# Reading a nanobody interface through its substitutions

The target is UPF0235 protein AMJ37_00780, from Chloroflexota.

Target sequence: MIERHANITVQVQPNARHSQALGFEDGILHVKIAAPPVKGKANRELVKFLSQLLGVSKGSITIERGLTGRRKVIAIAGLDRDQIIECIKRLGA

Starting nanobody, numbered sequentially: QVQLVESGGGVVQPGRSLRLSCAASGFTEGPLWMGWYRQAPGKQRELVASILLIGDHTNYADSVKGRFTISRDNSKNTMYLQMNSLKPEDTAVYYCATNEVDPSLGIVKIHWGQGTQVTVSS

The two are predicted to dock like this:
């Protein structure tokens, strides 16, 4: 079987009231994250949020680049890029 | 309101099987995915299996791959988890779950069932 995998670039806005996906702009997924921008907290909330949004385990989600920055490269196992785009597209009615 | 009702839990010996069911109702829009989570005493709730309703793609936790199978019926209102080769480490409360996304706010809301106990012990 072919295992699905995707890398996506995510722009994070920390300190939000609640975590939410804002959509793709220029190939970058913009999200608000309900956690302070101290190392580790916002990253953990981002992984939790994407896990809940996409229905994959937290272990399927790895922050490959940008651990200390707001722009991150995220690896997601179990889904391809088109599936992720379609999930986000349903947010934008 | 979305409502999720689990059934099929019980006490079984190691190596045996159980089949969990989740009856879902109250959707106004279809969810993005449906799945099963579990929570053992003193541990955080973890995803066990999910099925993405767009294309019916399945995902499994590594600890259950090859032993558990998630499926749903043609009506898309009932989801199942077939649990084979059960181990004591599978002991947990199992929750049916789905997401609902508010399209105006982009907020992800998770709906949870009440849970069904699975105990694997001799």
């Amino acid at each position: 079987m072919i295992e699905r995998h995707a890398n996506i670039t995510v722009q994070v806005q920390p300190n939000a009231r609640h975590s939410q996906a804002l959509g793709f702009e220029d190939g970058i997924l913009h999200v608000k994250i309900a956690a302070p921008p101290v190392k580790g907290k916002a990253n953990r909330e981002l992984v939790k949020f994407l896990s809940q949004l996409l229905g994959v385990s937290k272990g399927s989600i790895t922050i490959e680049r940008g651990l200390t920055g707001r722009r991150k490269v995220i690896a997601i196992a179990g889904l391809d890029r088109d599936q992720i785009i379609e999930c986000i597209k349903r947010l934008g009615a | 309101q979305v409502q999720l009702v689990e059934s099929g839990g019980g006490v079984v010996q190691p190596g045996r099987s159980l089949r969990l069911s989740c009856a879902a109702s109250g959707f106004t829009e279809g969810p993005l995915w449906m799945g099963w989570y579990r929570q053992a005493p003193g541990k955080q709730r973890e995803l066990v299996a999910s099925i993405l309703l767009i294309g019916d793609h399945t995902n499994y936790a590594d600890s259950v791959k090859g032993r558990f199978t998630i499926s749903r019926d043609n009506s898309k209102n009932t989801m199942y988890l077939q649990m084979n080769s059960l181990k004591p480490e599978d002991t947990a409360v199992y929750y049916c779950a789905t997401n609902e996304v508010d399209p105006s706010l982009g907020i992800v809301k998770i709906h949870w069932g009440q849970g069904t106990q699975v105990t694997v012990s001799s």

Every structure and binding effect described here is computed rather than measured.

## CDR3 side chains

Val101Ile, in the binder's CDR3 loop, is predicted to retain the affinity of the template, meaning the best design so far. Valine rests against target Leu91, and the slightly larger isoleucine does the same without reaching a new partner. Only improvements are carried forward, so the starting design remains the template.

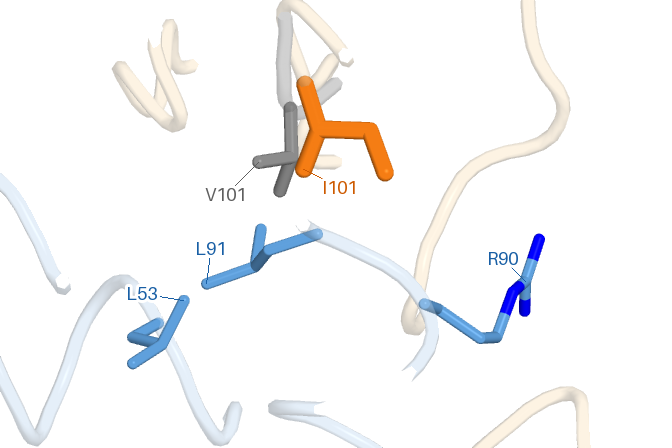
Val101Ile, with the old side chain in gray, the new one in orange, and target Leu53, Arg90 and Leu91 in blue. Here and below, any dashes link polar atoms that lie close in one sampled model; some don't hold up in repeat predictions, and the text doesn't count them.

Following Val108Phe, also in CDR3, computed affinity is maintained. Valine sits against the target's hydrophobic Phe49 and Leu53, and phenylalanine keeps both while also touching target Gln52. This helical surface apparently has room for a ring but offers little reward for it, and valine stays.

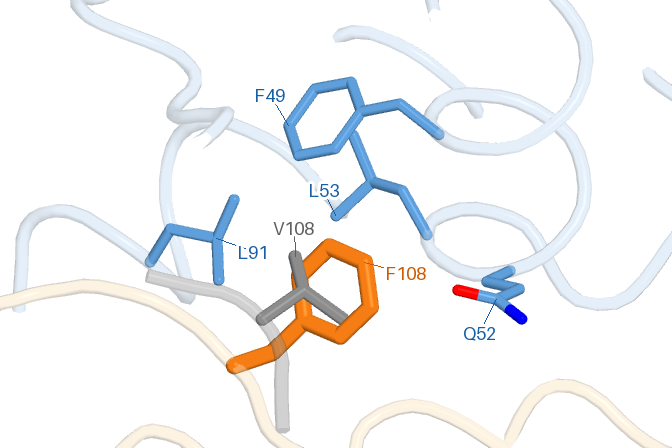
Val108Phe beside target Phe49, Gln52, Leu53 and Leu91.

The Leu105Thr substitution in CDR3 greatly boosts predicted affinity. Either residue hydrogen-bonds to target Gln20 through its backbone, so the local contact does not explain the gain. Elsewhere, binder Asn99 gains a hydrogen bond to the backbone of target Gln52, binder Val101 shifts from target Leu91 to Leu53, and binder Leu52 shifts from target Gln83 to Cys87. The smaller, polar threonine may let the loop settle more favorably. This variant becomes the template.

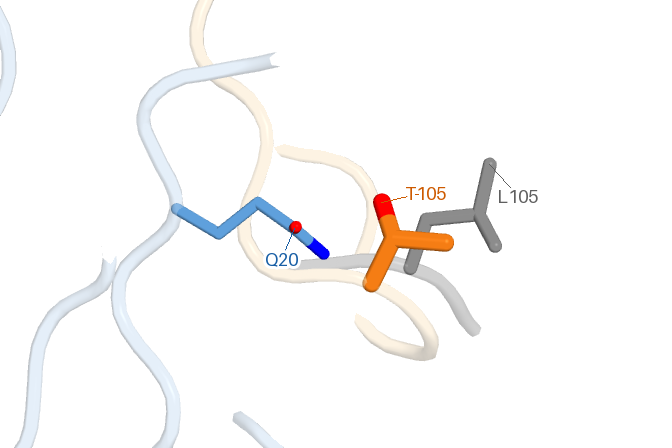
Leu105Thr next to target Gln20.

## CDR1 and the CDR3 contact with target His18

In the modelled complex, the variant combining Gly30Tyr and Trp33His in CDR1 binds far less favorably than the template. Position 30 loses its backbone hydrogen bond to target Arg90, and the tyrosine finds no lasting partner. Binder Trp33 lies over target Leu54 and Gly55 and hydrogen-bonds to the backbone of target Gln52. Histidine keeps that bond and adds one to the target's Gly55 backbone, but no longer covers target Leu54. Lost hydrophobic contact may matter, though either substitution could be responsible.

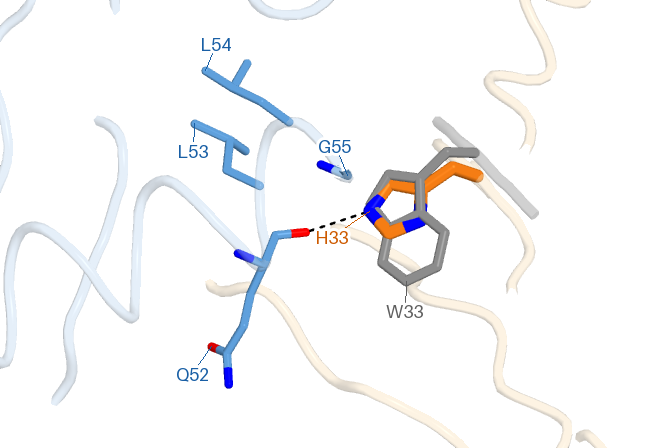
Trp33His with target Gln52, Leu53, Leu54 and Gly55.

With Ile107Thr in CDR3, the binder is expected to bind less tightly. Isoleucine spans target His18 and Gln20, whereas the shorter threonine reaches only Gln20. Even a polar residue such as histidine offers a flat face for a hydrocarbon side chain to lean on, and giving up that contact plausibly explains the cost.

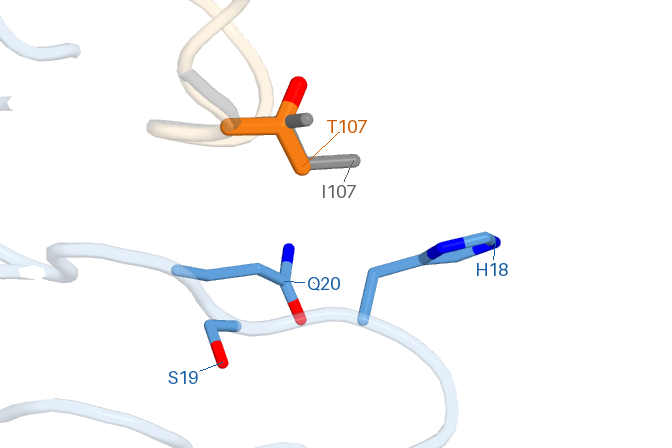
Ile107Thr alongside target His18, Ser19 and Gln20.

Trp33Tyr, on its own, is predicted to be much looser than the template. The variant has no reliable docked arrangement, so its contacts cannot be compared with tryptophan's. The likely lesson is that being aromatic is not enough here. Tryptophan's fused rings provide a broad surface for target Leu54 and Gly55, together with a hydrogen-bond donor for the target backbone, in a geometry that tyrosine cannot copy.

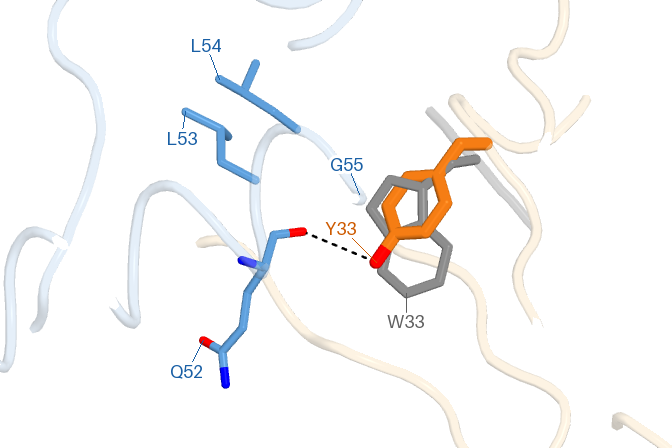
Trp33Tyr shown with the target stretch from Gln52 to Gly55.

For Ile107Phe, computed affinity is diminished relative to the template. Phenylalanine meets target His18 and Gln20 just as isoleucine does, so the contacts do not account for the decline. A rigid ring may fit this target loop less comfortably than an aliphatic chain, and the template keeps isoleucine.

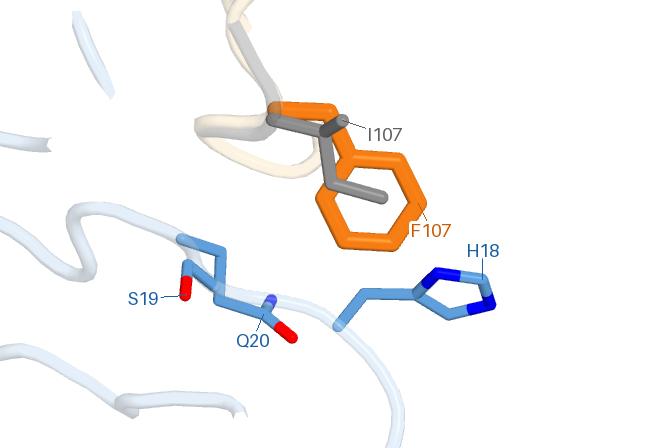
Ile107Phe near target His18, Ser19 and Gln20.

## Backbone hydrogen bonds and their neighbors

After Ser50Asn in CDR2 and Thr105Asn in CDR3, predicted affinity decreases sharply. Binder position 50 still hydrogen-bonds to the backbone of target Gly55, and the backbone at 105 still bonds to target Gln20. Binder His57 stops resting against target Arg4 and binder Val101 picks up target Leu91, but these shifts do not clearly explain so large a drop. Asparagine may be awkwardly shaped for either site.

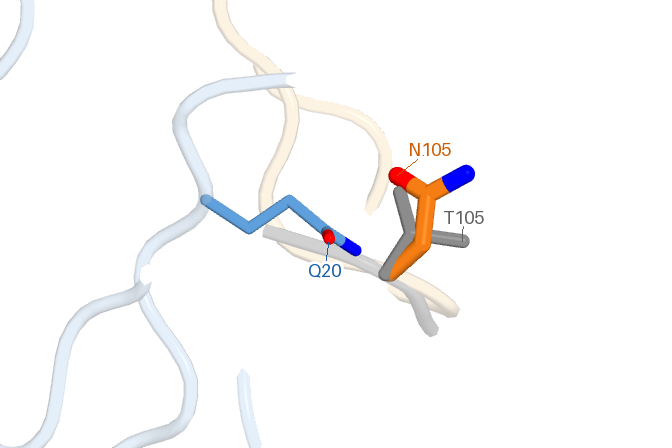
Thr105Asn beside target Gln20.

The CDR3 pair Gly106Arg and Ile107Tyr severely compromises modelled affinity. Binder Gly106 makes a backbone-to-backbone hydrogen bond with target Ala21, which arginine trades for a bond to the backbone of target Leu22. Tyrosine keeps the contacts with target His18 and Gln20. Farther away, binder His57 and Asn99 lose their hydrogen bonds to target Gln83 and Gln52, respectively. Glycine may allow a close approach between the chains, but a ring at 107 has already looked unfavorable, so arginine cannot take all the blame.

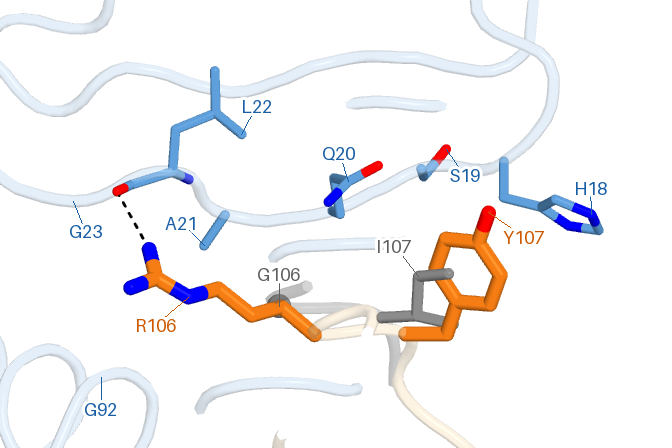
Gly106Arg and Ile107Tyr with target residues His18 through Gly23 and Gly92.

In the computed complex, the variant with Thr105Ser and Ile110Val binds about as favorably as the template. Both CDR3 side chains shrink by a carbon, yet serine preserves the backbone bond to target Gln20 and valine still touches target Gln52. Position 105 seems comfortable with either small hydroxyl-bearing residue. Neither substitution is adopted.

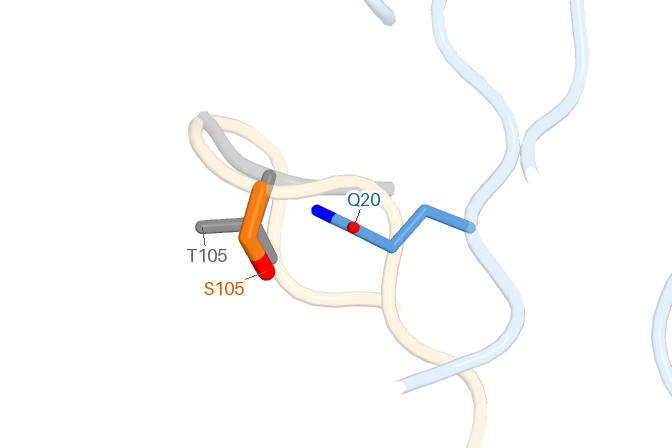
Thr105Ser shown with target Gln20.

With Trp33Val in CDR1 and Asn59Thr in CDR2, the binder is expected to bind far less tightly. In the template, Trp33 covers target Leu54 and Gly55 while Asn59 touches target Gly78, but the variant cannot be placed on the target with any certainty. Valine has neither tryptophan's breadth nor its side-chain hydrogen-bond donor, which makes it a likely cause, although the change at 59 may contribute.

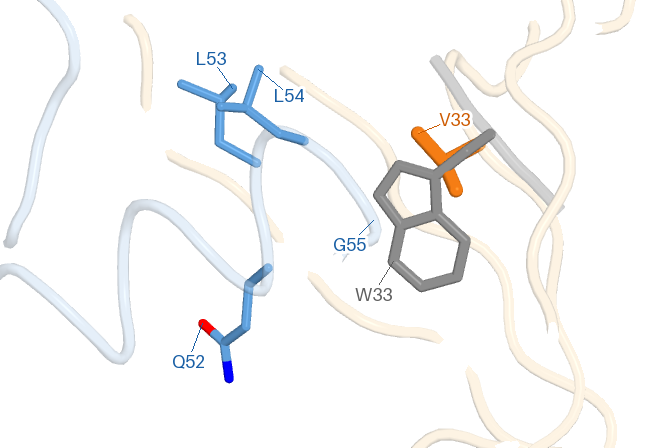
Trp33Val with target Gln52, Leu53, Leu54 and Gly55.

## Around the target's C-terminal helix

Pro31Asn in CDR1 together with Gly55Asp in CDR2 comes out tighter than the template in the prediction. Neither original binder residue has a lasting contact with the target. The new Asn31 only grazes target Arg90, while Asp55 hydrogen-bonds to target Gln83 as binder His57 gives up its own bond to that residue. Binder Trp33, Leu47 and Leu52 also gain contact with target Gln52, Gly55 and Gln83, respectively. A carboxylate is a natural partner for a glutamine amide, but the credit belongs to the pair, and both enter the template.

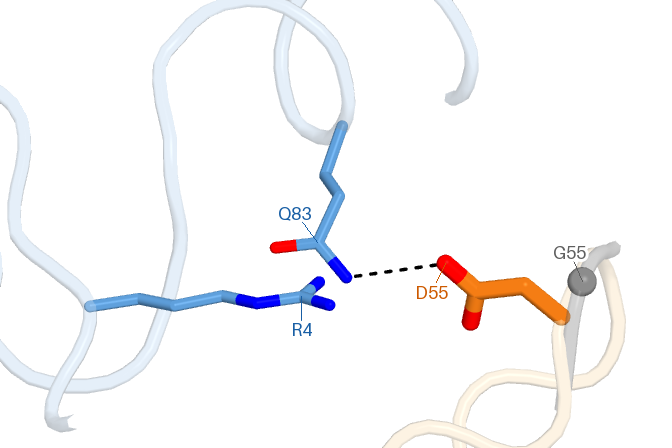
Binder Gly55Asp near target Arg4 and Gln83.

For Ile54Ser in CDR2 plus Ile107Gln in CDR3, predicted affinity is retained. Serine abandons isoleucine's contacts with target Glu86 and Arg90, and binder Leu52 lets go of target Gln83 and Cys87. Glutamine at 107 still spans target His18 and Gln20, suggesting that reach and shape matter more there than hydrophobicity. The lost helix contacts look dispensable, unless the glutamine compensates for them. The template is unchanged.

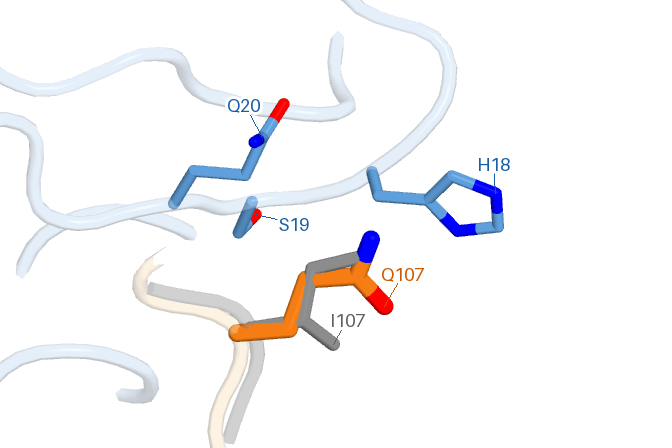
Ile107Gln beside target His18, Ser19 and Gln20.

Following Asp55Phe and His57Leu in CDR2, modelled affinity holds about level. Phenylalanine replaces the hydrogen bond to target Gln83 with a spread of contact across target Gln83, Glu86 and Cys87. Leucine settles against target Leu79, giving up histidine's contacts with target Arg4 and Gln83 and its bond to the target's Gly78 backbone. Binder Asn59 loses its bond to that backbone too. Nonpolar contact appears able to stand in for polar bonding here, but with no net gain Asp55 and His57 stay.

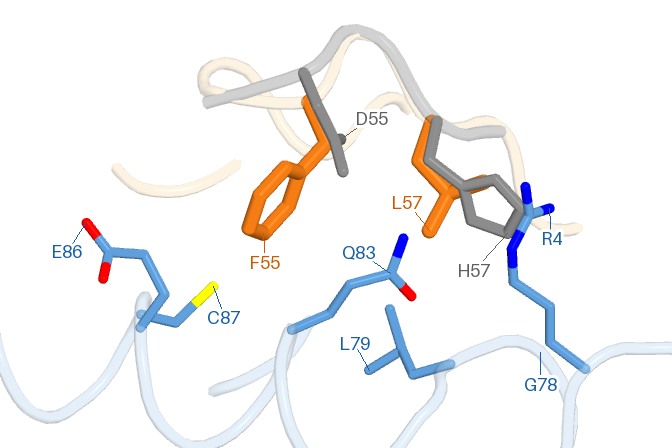
Asp55Phe and His57Leu among target Arg4, Gly78, Leu79, Gln83, Glu86 and Cys87.

Combining Gly30Ser in CDR1 with Pro103Leu in CDR3 boosts predicted affinity. At this stage, neither glycine nor serine at binder position 30 holds a persistent target contact. Proline at 103 merely brushes target Leu91, whereas leucine forms a backbone-to-backbone hydrogen bond with target Gly92. Replacing proline frees a backbone NH and relaxes the loop's geometry, which may help, though an indirect effect of serine is also possible. Both substitutions join the template.

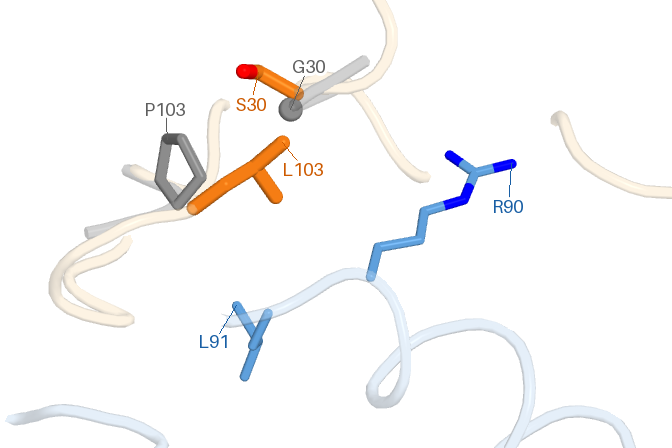
Gly30Ser and Pro103Leu with target Arg90 and Leu91.

## The surface around target Leu53 and Leu91

When modelled with the target, the variant carrying Trp33Met and Ser50Tyr binds far less favorably than the template. Binder Trp33 and Ser50 normally converge on target Gly55, with the serine hydrogen-bonding to its backbone. No trustworthy bound structure emerges for the variant. Flexible methionine probably makes a poor substitute for a flat indole, and tyrosine may crowd the space that serine occupies, but the effects cannot be separated.

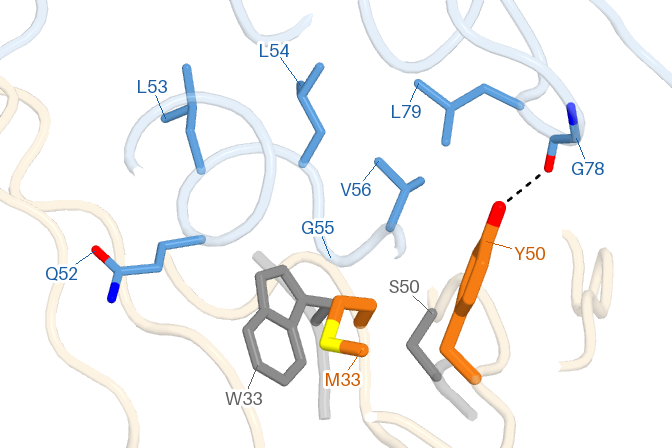
Trp33Met and Ser50Tyr with target Gln52 through Val56, Gly78 and Leu79.

With Val108Ile in CDR3, the binder is expected to bind about as tightly as before. Both side chains nestle against target Phe49, Gln52 and Leu53, while binder Val101 moves from target Leu53 to Leu91. As with phenylalanine, extra hydrophobic bulk seems to be tolerated without benefit, so valine remains.

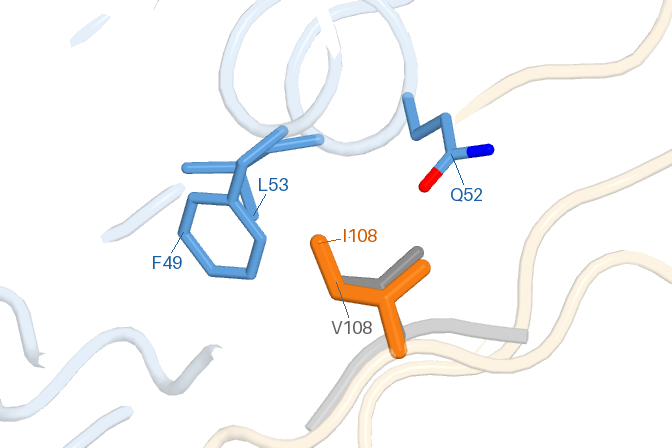
Val108Ile beside target Phe49, Gln52 and Leu53.

Leu103Val, also in CDR3, is about indistinguishable from the template in predicted affinity. Valine loses the backbone bond to target Gly92 and only skims target Arg90 and Leu91. That bond is therefore unlikely to explain the earlier gain by itself, and removing proline or adding binder Ser30 may matter more. Leucine is kept.

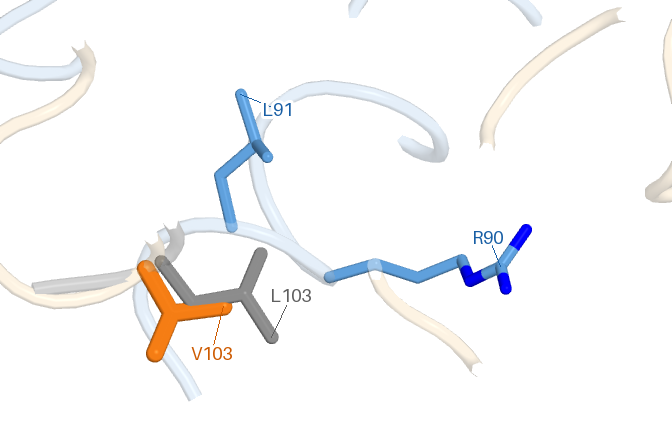
Leu103Val near target Arg90 and Leu91.

## The interface as a whole

The best design carries Gly30Ser, Pro31Asn, Gly55Asp, Pro103Leu and Leu105Thr. It is predicted to bind far better than the starting nanobody, and its interface is modelled with confidence.

Final sequence: QVQLVESGGGVVQPGRSLRLSCAASGFTESNLWMGWYRQAPGKQRELVASILLIDDHTNYADSVKGRFTISRDNSKNTMYLQMNSLKPEDTAVYYCATNEVDLSTGIVKIHWGQGTQVTVSS

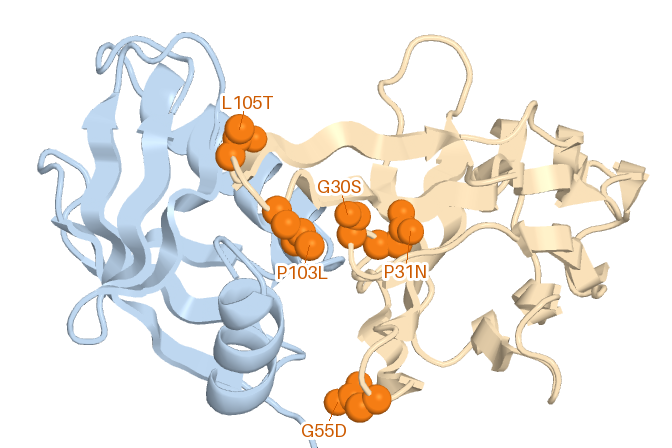
The final complex, with the target in pale blue, the binder in pale orange and the side chains that differ from the start as orange spheres.

The predictions favor a binder that holds the target's Gln52 to Gly55 stretch with tryptophan at position 33, supported by hydrogen bonds from binder Ser50 and Asn99 to the target backbone. Every variant lacking that tryptophan fares far worse, although only tyrosine is tested alone.

In CDR3, they favor a small hydroxyl-bearing residue at 105, where threonine gives the only improvement traceable to a single substitution. Glycine is the safe choice at 106, beside the backbone of target Ala21. Position 107 appears to want a non-aromatic side chain long enough to reach target His18, while 108 accepts hydrophobic residues of several sizes against target Phe49 and Leu53.

The CDR2 contacts around target Gln83 look more permissive, with polar and hydrophobic pairs at binder positions 55 and 57 doing about equally well. Replacing the binder's prolines at 31 and 103 accompanies predicted gains, each alongside another substitution. The changes to avoid are losing Trp33 and placing threonine or a ring at 107. On the weaker evidence of paired substitutions, the predictions also discourage tyrosine at 30, asparagine at 105 and larger side chains at 50 or 106.